# Shaping an antibody against a Thermoactinomyces antitoxin

The surface this antibody Fv covers is a set of strands mixing acidic and nonpolar side chains, flanked by loops and helices. It belongs to the antitoxin of a RelE/RelB toxin-antitoxin system from Thermoactinomyces. Every structure and effect here is computed, and none comes from measurement.

Target: MQALLATEVRRNWSSVFDSVVRQKPQPIRKNRDHAWLINDQQLKDVLSRYRFTLKYEVDETGAYCGYLEEIDIVCDAPNLKELKKEVACDLIEYAKEYMEDFQLYYVAPNRKKHFPYVLHVLNQNNIQEVAALLDAEMEGA

Starting design: VH: EVQLVESGGGLIQPGGSLRLSCVVSGFEFSRYYFSWIRQAPGKGLEWVSVIGVRGMTRYADSVKGRFTISRDSSQNTLYLQMNSLRAEDTAVYYCARLRRRFDAWGQGTLVTVSS VL: DIQMTQSPSPLSASVGDRVTITCQASQDDWGIYNWYQQKPGKAPKLLIHDIFLLRAGVPSRFSGSGSGTDFTFTISSLQPEDIATYYCQQLNPFVQTFGGGTKVEIK

Co-folded model of the target and the binder:
Amino acid sequence: MQALLATEVRRNWSSVFDSVVRQKPQPIRKNRDHAWLINDQQLKDVLSRYRFTLKYEVDETGAYCGYLEEIDIVCDAPNLKELKKEVACDLIEYAKEYMEDFQLYYVAPNRKKHFPYVLHVLNQNNIQEVAALLDAEMEGA
Amino acid sequence: EVQLVESGGGLIQPGGSLRLSCVVSGFEFSRYYFSWIRQAPGKGLEWVSVIGVRGMTRYADSVKGRFTISRDSSQNTLYLQMNSLRAEDTAVYYCARLRRRFDAWGQGTLVTVSS
Amino acid sequence: DIQMTQSPSPLSASVGDRVTITCQASQDDWGIYNWYQQKPGKAPKLLIHDIFLLRAGVPSRFSGSGSGTDFTFTISSLQPEDIATYYCQQLNPFVQTFGGGTKVEIK
């Protein structure tokens, strides 16, 4: 696929944007630098495998205590439905923090691997869609 | 400004009870976990207890069954009920807020357990 | 239970020296690893979170590294104001463990 020059994109922004939304991703170049435009649905398709494994247990007080295998988030809740909601809320907050200080998080060796998960979370429309990315597994079951 | 202020420390005899309080301000209390961490004179930091957002609690083995952590969102206050106190519980007790790390600590309150 | 073994226990160095503190977890369990500085009479202060991430406002001479069970905290050029005790910590979902601490002194 041929990259468009940054100057061509700037001159023809409306038609380039419409083509990306309706048709296909567009690579862009400026000197030696390369970037892509991609629409939301195609990005969701690319990222669709980045799901979370929610391991949880029920303690002696009846509290649901859980953690994610993929990102270092831990939560507690009175039931599984609320646990997924709390984890989803924390995921959204983490993803926002990641993007707000992207160079800090993305260059860290133990955090770089989180990027596709972070992006997948941010590309969801609401907390329920984020919660739907969680595959819950009871520990010791 | 983020603040955590401990109180309730003092001198107590072995077998006695104390209740520590930690009043917080400058952040949303309901969104954080909290821990008590203690430091005996001249010694290192020792984790004591944690309380989760929805009331999950965990305790160090050395205090399990004797100490109870609790939180009151209406007063923005964390508590540590300490029963059956022993000389080895003598320490400065810190409260700290937790969201993947302890990024804010109180100044501590001294508990001395002595005959 | 998880233990965090921190070394050296006391440390003396000269101004300008590279200082290295190591911390070893007893098991390769899921956990978040942090470093704290404590000056006499003060509460501990977070310097580095999640092995590598320097907290805002912390001087760039401080750094962290490591993986698995072995973690390292480094002061690239020791300054007089760095006299303190340093603690590593493993934050496990259900248990939180500090290393024994390293008191750093200027010779």
């Amino acid at each position: 696929m041929q990259a468009l020059l940054a100057t061509e994109v700037r001159r023809n922004w409306s038609s380039v944007f419409d083509s990306v939304v309706r048709q296909k991703p567009q690579p862009i170049r400026k000197n030696r630098d390369h970037a892509w435009l991609i629409n939301d649905q195609q990005l969701k398709d690319v990222l669709s495998r980045y799901r979370f494994t929610l391991k949880y247990e029920v303690d002696e007080t009846g509290a649901y205590c859980g953690y994610l295998e993929e990102i270092d988030i831990v939560c507690d809740a009175p039931n599984l439905k609320e646990l997924k909601k709390e984890v989803a809320c924390d995921l959204i907050e983490y993803a926002k923090e990641y993007m707000e200080d992207f160079q800090l998080y993305y260059v860290a060796p133990n955090r770089k691997k989180h990027f596709p998960y972070v992006l997948h979370v941010l590309n969801q429309n609401n907390i329920q869609e984020v919660a739907a990315l969680l595959d819950a597994e009871m520990e010791g079951a | 400004e983020v603040q955590l202020v401990e109180s309730g420390g003092g001198l107590i005899q072995p077998g006695g009870s104390l209740r520590l309080s930690c009043v917080v301000s400058g952040f949303e209390f309901s969104r954080y976990y909290f821990s008590w961490i203690r430091q005996a004179p001249g010694k290192g930091l020792e984790w004591v207890s944690v309380i989760g957002v929805r009331g999950m609690t965990r305790y160090a083995d050395s205090v399990k069954g004797r100490f109870t952590i609790s939180r009151d969102s209406s007063q923005n206050t964390l508590y540590l009920q300490m029963n059956s106190l022993r000389a080895e519980d003598t320490a400065v007790y810190y409260c700290a807020r937790l969201r993947r790390r302890f990024d804010a600590w109180g100044q501590g309150t001294l508990v001395t357990v002595s005959s | 239970d998880i233990q965090m073994t921190q070394s050296p226990s006391p440390l003396s160095a000269s101004v300008g020296d590279r200082v290295t503190i190591t911390c070893q977890a007893s098991q390769d369990d899921w956990g978040i690893y942090n470093w704290y500085q404590q000056k006499p009479g003060k509460a501990p202060k977070l310097l580095i979170h999640d092995i590598f991430l320097l907290r805002a406002g912390v001087p760039s001479r401080f750094s962290g590294s490591g993986s698995g069970t072995d973690f390292t905290f480094t002061i690239s050029s020791l300054q007089p104001e760095d006299i303190a005790t340093y603690y590593c910590q493993q934050l496990n979902p259900f248990v939180q463990t500090f290393g024994g601490g390293t008191k750093v002194e200027i010779k």

Antibody residues are marked VH or VL and numbered sequentially along each chain; unmarked residues are the target's.

## 1. VH 58 and VL 94

Assume VH Arg58→Ile and VL Phe94→Val are introduced. Is binding predicted to drop? Yes, sharply, with no reliable bound structure.

In CDR-H2, VH Arg58 forms salt bridges with Glu57 and Asp59, while VL Phe94 in CDR-L3 rests on Cys65. Removing both a charge and a ring probably leaves this strand surface poorly held.

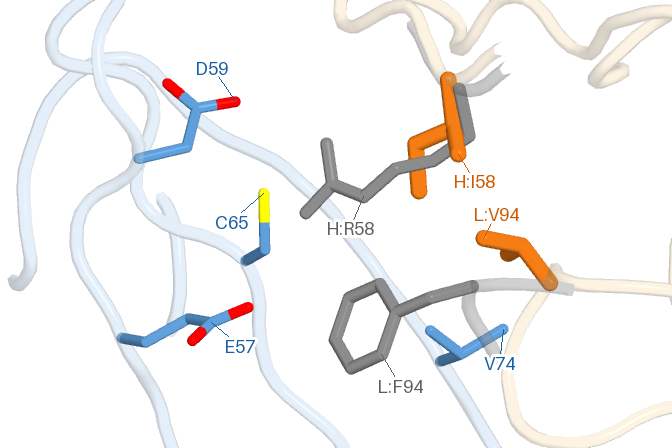
VH Arg58→Ile and VL Phe94→Val on the earlier pose near Glu57, Asp59 and Cys65, with old side chains gray, new ones orange and target residues blue. Each close-up shows one of several predicted models, with close polar atoms joined by dashes; some don't hold up in repeat predictions, and the text doesn't count them.

## 2. VH 53 and 99, VL 32 and 50

Does predicted binding rise after VH Val53→Ile, VH Arg99→Ala, VL Ile32→Val and VL Asp50→Pro? No, it falls steeply, and the pose becomes uncertain.

Alanine cannot keep VH Arg99's salt bridges to Asp90 and Glu93, nor proline VL Asp50's bridge to Arg111 and hydrogen bonding to Asn110. The milder mutations alter residues touching Asp76 (VH Val53) and Asp72 (VL Ile32). No single cause stands out.

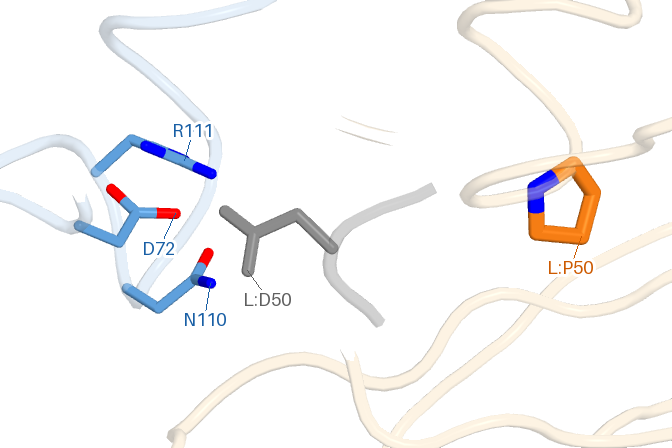
VL Asp50→Pro on the earlier pose, beside Asp72, Asn110 and Arg111.

## 3. VH 52 and 58

Will VH Gly52→Ala and VH Arg58→Thr let the antibody engage more strongly? No, far less strongly in the prediction, which finds no dependable pose.

VH Gly52 only grazes Asp76. This variant again strips the positive charge facing Glu57 and Asp59, a plausible cause, though not an isolated one.

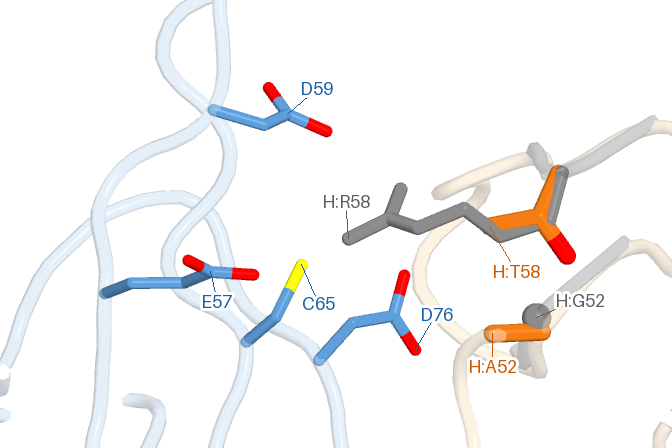
VH Gly52→Ala and VH Arg58→Thr on the earlier pose, with Glu57, Asp59 and Asp76.

## 4. VL 50 and 53

Suppose we make VL Asp50→Trp and VL Leu53→Asp in CDR-L2. Is binding expected to drop? Yes, greatly, leaving no trustworthy complex.

Tryptophan puts bulk where an acid pairs with Arg111, and aspartate puts charge where leucine lies against Leu104 and Tyr105. Either mismatch could be costly.

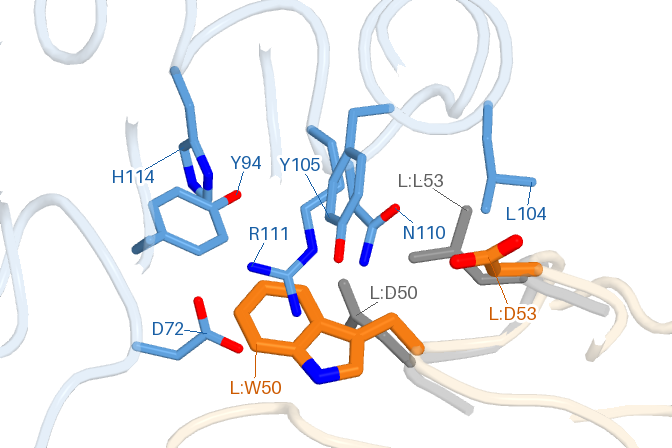
VL Asp50→Trp and VL Leu53→Asp on the earlier pose, near Leu104, Tyr105 and Arg111.

## 5. VH 99 and VL 53

Can you tell whether modelled binding rises after VH Arg99→Asn and VL Leu53→Asn? It falls a long way, without a settled pose.

Asparagine lacks the charge for VH Arg99's bridges to Asp90 and Glu93. It probably also covers Leu104 less well than a longer, more nonpolar side chain.

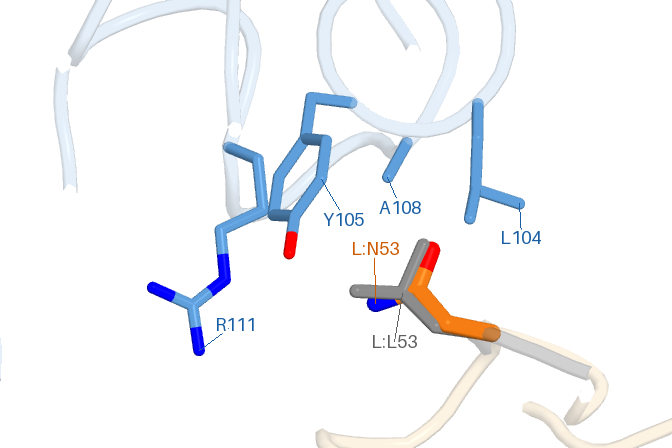
VL Leu53→Asn on the earlier pose, beside Leu104 and Tyr105.

## 6. VH 56 and VL 93

Will VH Met56→Gly and VL Pro93→Gly strengthen engagement? No, it is predicted to be much weaker, with no clear placement.

VH Met56 covers Cys65 and Asp76, and VL Pro93 touches Val74. The glycines remove that packing with nothing to replace it, and may loosen both loops.

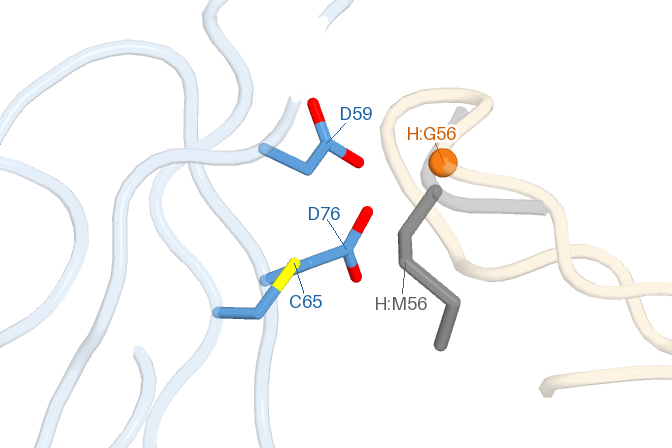
VH Met56→Gly on the earlier pose, near Cys65 and Asp76.

## 7. VH 57 and VL 29

Assume VH Thr57→Ser and VL Asp29→Leu are introduced. Is binding predicted to drop? No, it is predicted to rise, making this the best design so far.

Neither original residue holds a steady contact. VL Leu29 in CDR-L1 now leans on Tyr67, while VH Ser57 brushes Asp59. VL Trp30 gains Ile71, and VL Gly31 and VL Ile51 reach Asn110, although VH Arg99 loses Asp90. Trading an acid for a nonpolar group plausibly suits this acidic, aromatic surface.

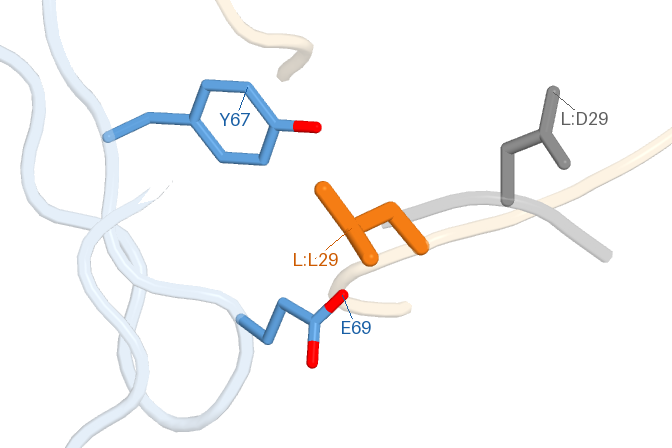
VL Asp29→Leu beside Tyr67 and Glu69, with the old binder laid onto the new pose.

## 8. VH 53 and 100

Does computed binding rise after VH Val53→Thr and VH Arg100→Phe? No, it falls heavily.

In CDR-H3, VH Arg100's salt bridge to Glu97 gives way to a ring that merely skims Asp72, Ile73 and Glu97. VH Thr53 loses valine's backbone hydrogen bond to Asp76, and CDR-L1 loses contacts with Tyr67, Leu68 and Ile71. Despite gains elsewhere, losing a positive charge among acids is a likely cost.

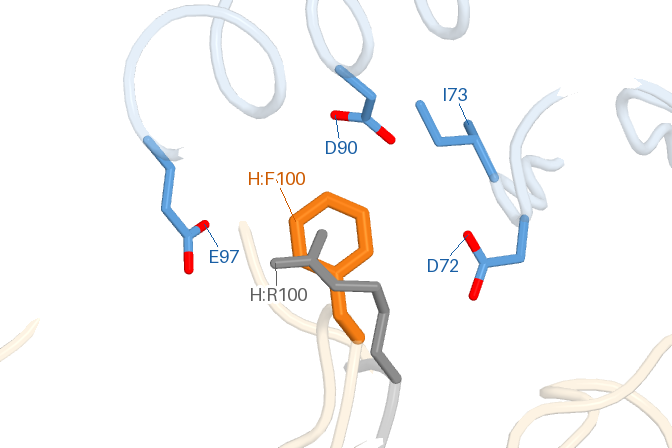
VH Arg100→Phe with Asp72, Ile73 and Glu97.

## 9. VH 56 and VL 32

Will VH Met56→Gly and VL Ile32→Pro give a stronger hold? No, the predicted hold is far weaker and the pose unreliable.

Again nothing replaces methionine over Cys65 and Asp76. Proline may also distort CDR-L1, where VL Ile32 sits against Asp72 and Arg111.

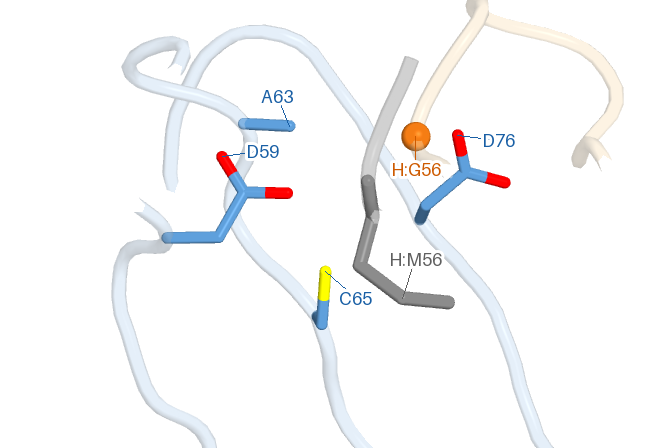
VH Met56→Gly near Cys65 and Asp76.

## 10. VH 31, 52, 53 and 56

Suppose VH receives Arg31→Ser, Gly52→Phe, Val53→Thr and Met56→Gly. Is binding predicted to drop? No, it improves, and all these mutations carry forward.

VH Phe52 spreads over Cys65, Val74 and Asp76, where glycine hardly made contact. VH Gly56 keeps the backbone hydrogen bond to Asp76. The ring appears to take over methionine's job, which would explain why glycine is acceptable this time. VH Thr53 only grazes Asp76, VH Tyr33 loses its hydrogen bonds there, and the bridges from VH 31 and 99 to Glu93 disappear, evidently affordable losses.

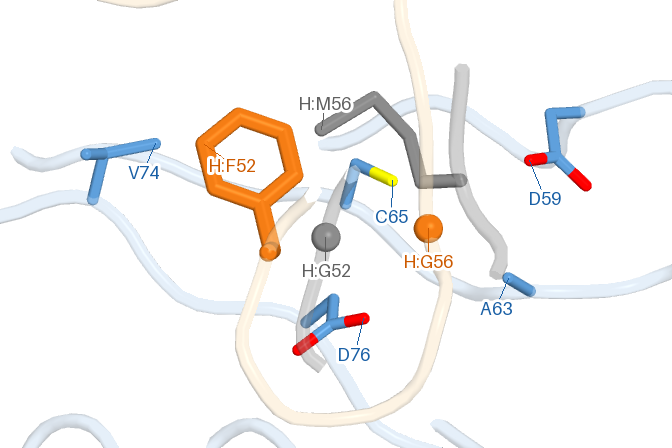
VH Gly52→Phe and VH Met56→Gly with Cys65, Val74 and Asp76.

## 11. VH 33 and VL 30

Does predicted binding rise after VH Tyr33→His and VL Trp30→Pro? No, it stays about level, and neither is kept.

In CDR-H1, histidine gives up tyrosine's packing and hydrogen bond at Val74. VL Pro30 lies along Glu69 to Asp72, losing tryptophan's contacts with Tyr67, Leu68 and Ile73. New contacts, including a salt bridge from VL Asp28 to Lys113, may compensate.

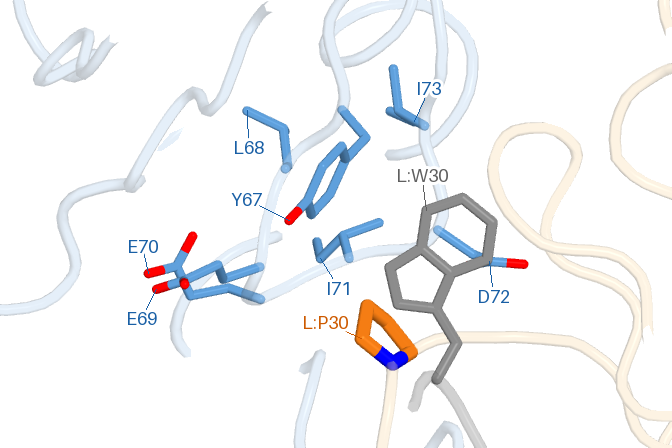
VL Trp30→Pro along the stretch from Tyr67 to Ile73.

## 12. VH 54 and VL 53

Will VH Arg54→Lys and VL Leu53→Arg let the antibody engage more strongly? Yes, the model predicts so, and this becomes the best design so far.

VH Lys54 preserves arginine's contacts with Asp76 and its salt bridge to Glu86. VL Arg53 still packs against Leu104 and adds a hydrogen bond to its backbone. Arginine's long stem may supply the coverage that aspartate and asparagine cannot.

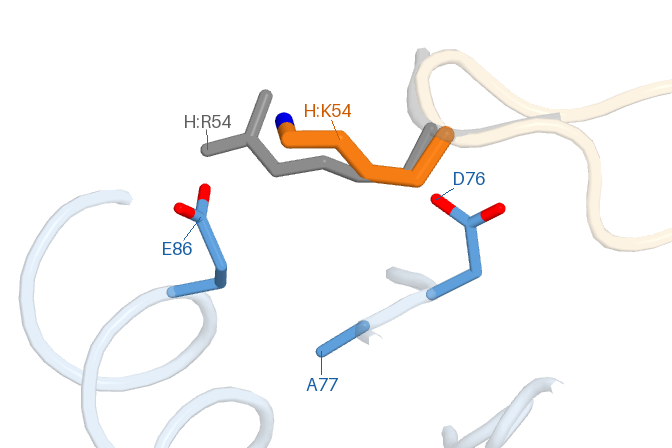
VH Arg54→Lys with Asp76 and Glu86.

## 13. VH 33 and 58

Assume VH Tyr33→His and VH Arg58→Lys are introduced. Is binding expected to drop? No, it is expected to rise, and both are kept.

Histidine again weakens contact with Val74, and VL Phe94 loses Gly66. VH Lys58, however, retains the bridge to Glu57 and adds packing on Cys65. Unlike isoleucine or threonine, it conserves the charge, and is the likelier contributor.

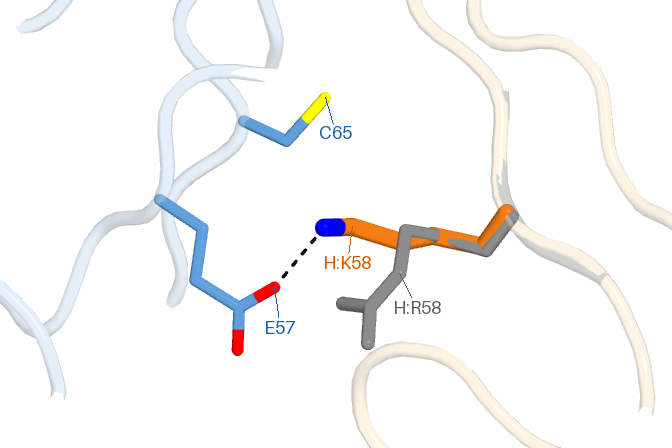
VH Arg58→Lys with Glu57 and Cys65.

## 14. VH 52 and 56, VL 51 and 94

Does modelled binding rise after VH Phe52→Trp, VH Gly56→Phe, VL Ile51→Leu and VL Phe94→Thr? No, it falls.

VH Trp52 and VL Leu51 keep their predecessors' partners, and VH Phe56 adds broad packing, including Ala63 to Cys65. But VL Thr94 only brushes Tyr67, where phenylalanine covered Glu57, Cys65, Tyr67 and Val74. VH Ser57 also loses Asp59, and VH Lys58 loses Cys65. The added bulk apparently cannot repay these losses.

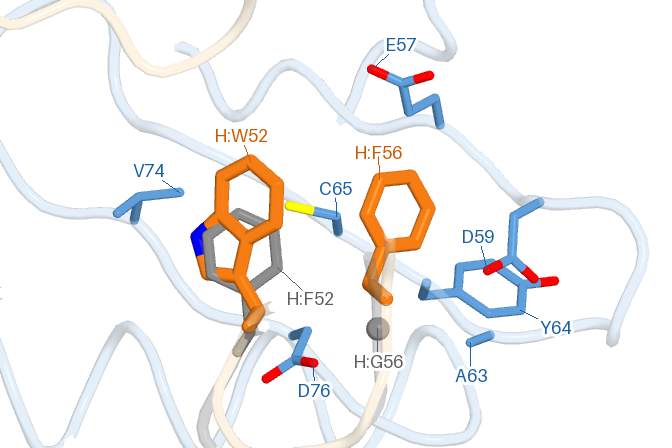
VH Phe52→Trp and VH Gly56→Phe near Ala63, Cys65, Val74 and Asp76.

## 15. VH 52 and 53, VL 32 and 93

Will VH Phe52→Tyr, VH Thr53→Asp, VL Ile32→Leu and VL Pro93→Lys tighten the interaction? No, it is predicted to weaken.

VH Tyr52 packs as before, VL Leu32 stays on Asp72, and VL Lys93 stays on Tyr67. VH Thr53, which by now hydrogen-bonds to Asp76, becomes an acid facing an acid. That repulsion is the most plausible explanation.

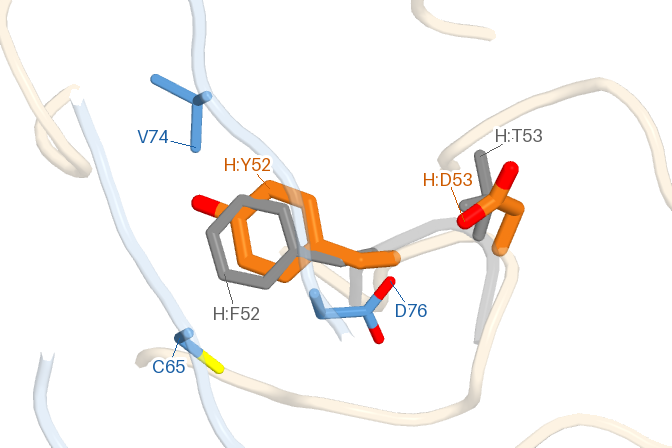
VH Phe52→Tyr and VH Thr53→Asp with Cys65, Val74 and Asp76.

## 16. VH 54 and 55

Suppose we make VH Lys54→Val and VH Gly55→Leu. Is binding predicted to drop? Yes, severely, with no credible pose.

Both original residues hydrogen-bond to Asp76 through their backbones. Valine cannot bridge to Glu86, and leucine may prevent a loop shape that glycine allows.

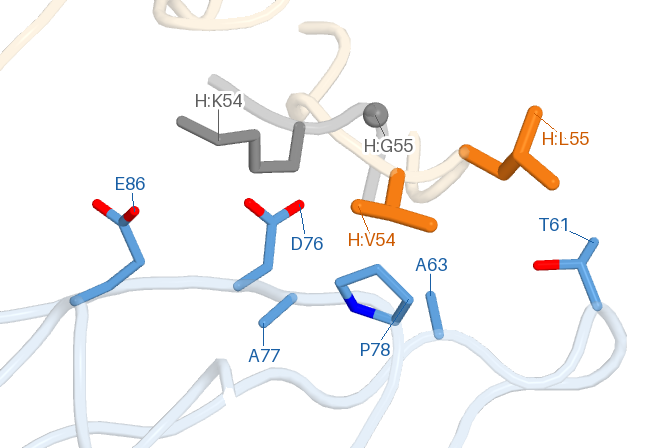
VH Lys54→Val and VH Gly55→Leu near Asp76 and Glu86.

## What this target wants

Variant 13 is the best overall, combining the mutations of variants 7, 10, 12 and 13. It is predicted to bind far better than the start, with a confidently modelled interface.

Final design: VH: EVQLVESGGGLIQPGGSLRLSCVVSGFEFSSYHFSWIRQAPGKGLEWVSVIFTKGGSKYADSVKGRFTISRDSSQNTLYLQMNSLRAEDTAVYYCARLRRRFDAWGQGTLVTVSS VL: DIQMTQSPSPLSASVGDRVTITCQASQDLWGIYNWYQQKPGKAPKLLIHDIFRLRAGVPSRFSGSGSGTDFTFTISSLQPEDIATYYCQQLNPFVQTFGGGTKVEIK

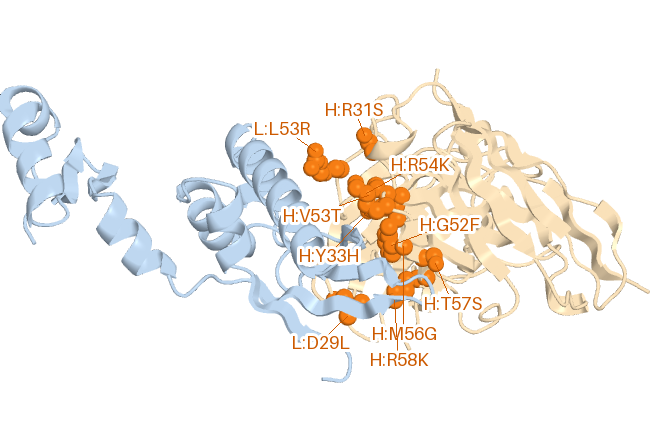
The final complex, target pale blue and binder pale orange, with side chains that differ from the start as orange spheres.

The predictions favor a CDR-H2 whose backbone, from VH 53 to 56, hydrogen-bonds to Asp76, with threonine at 53 and glycines at 55 and 56. Positive side chains belong at VH 54, 58 and 100, facing Glu86, Glu57 and, in the final pose, Asp72. Phenylalanines at VH 52 and VL 94 cover the patch formed by Cys65, Tyr67 and Val74.

Farther along, they favor VL Asp50 against Asn110 and Arg111, and a long side chain at VL 53 over Leu104. VL Trp30 spans Tyr67 to Ile73 but appears replaceable.

Although mutations were always tested in combination, the predictions argue against placing an acid beside Asp76, neutralizing those positive residues, shrinking VL Phe94, or removing the packing over Cys65 without supplying a substitute.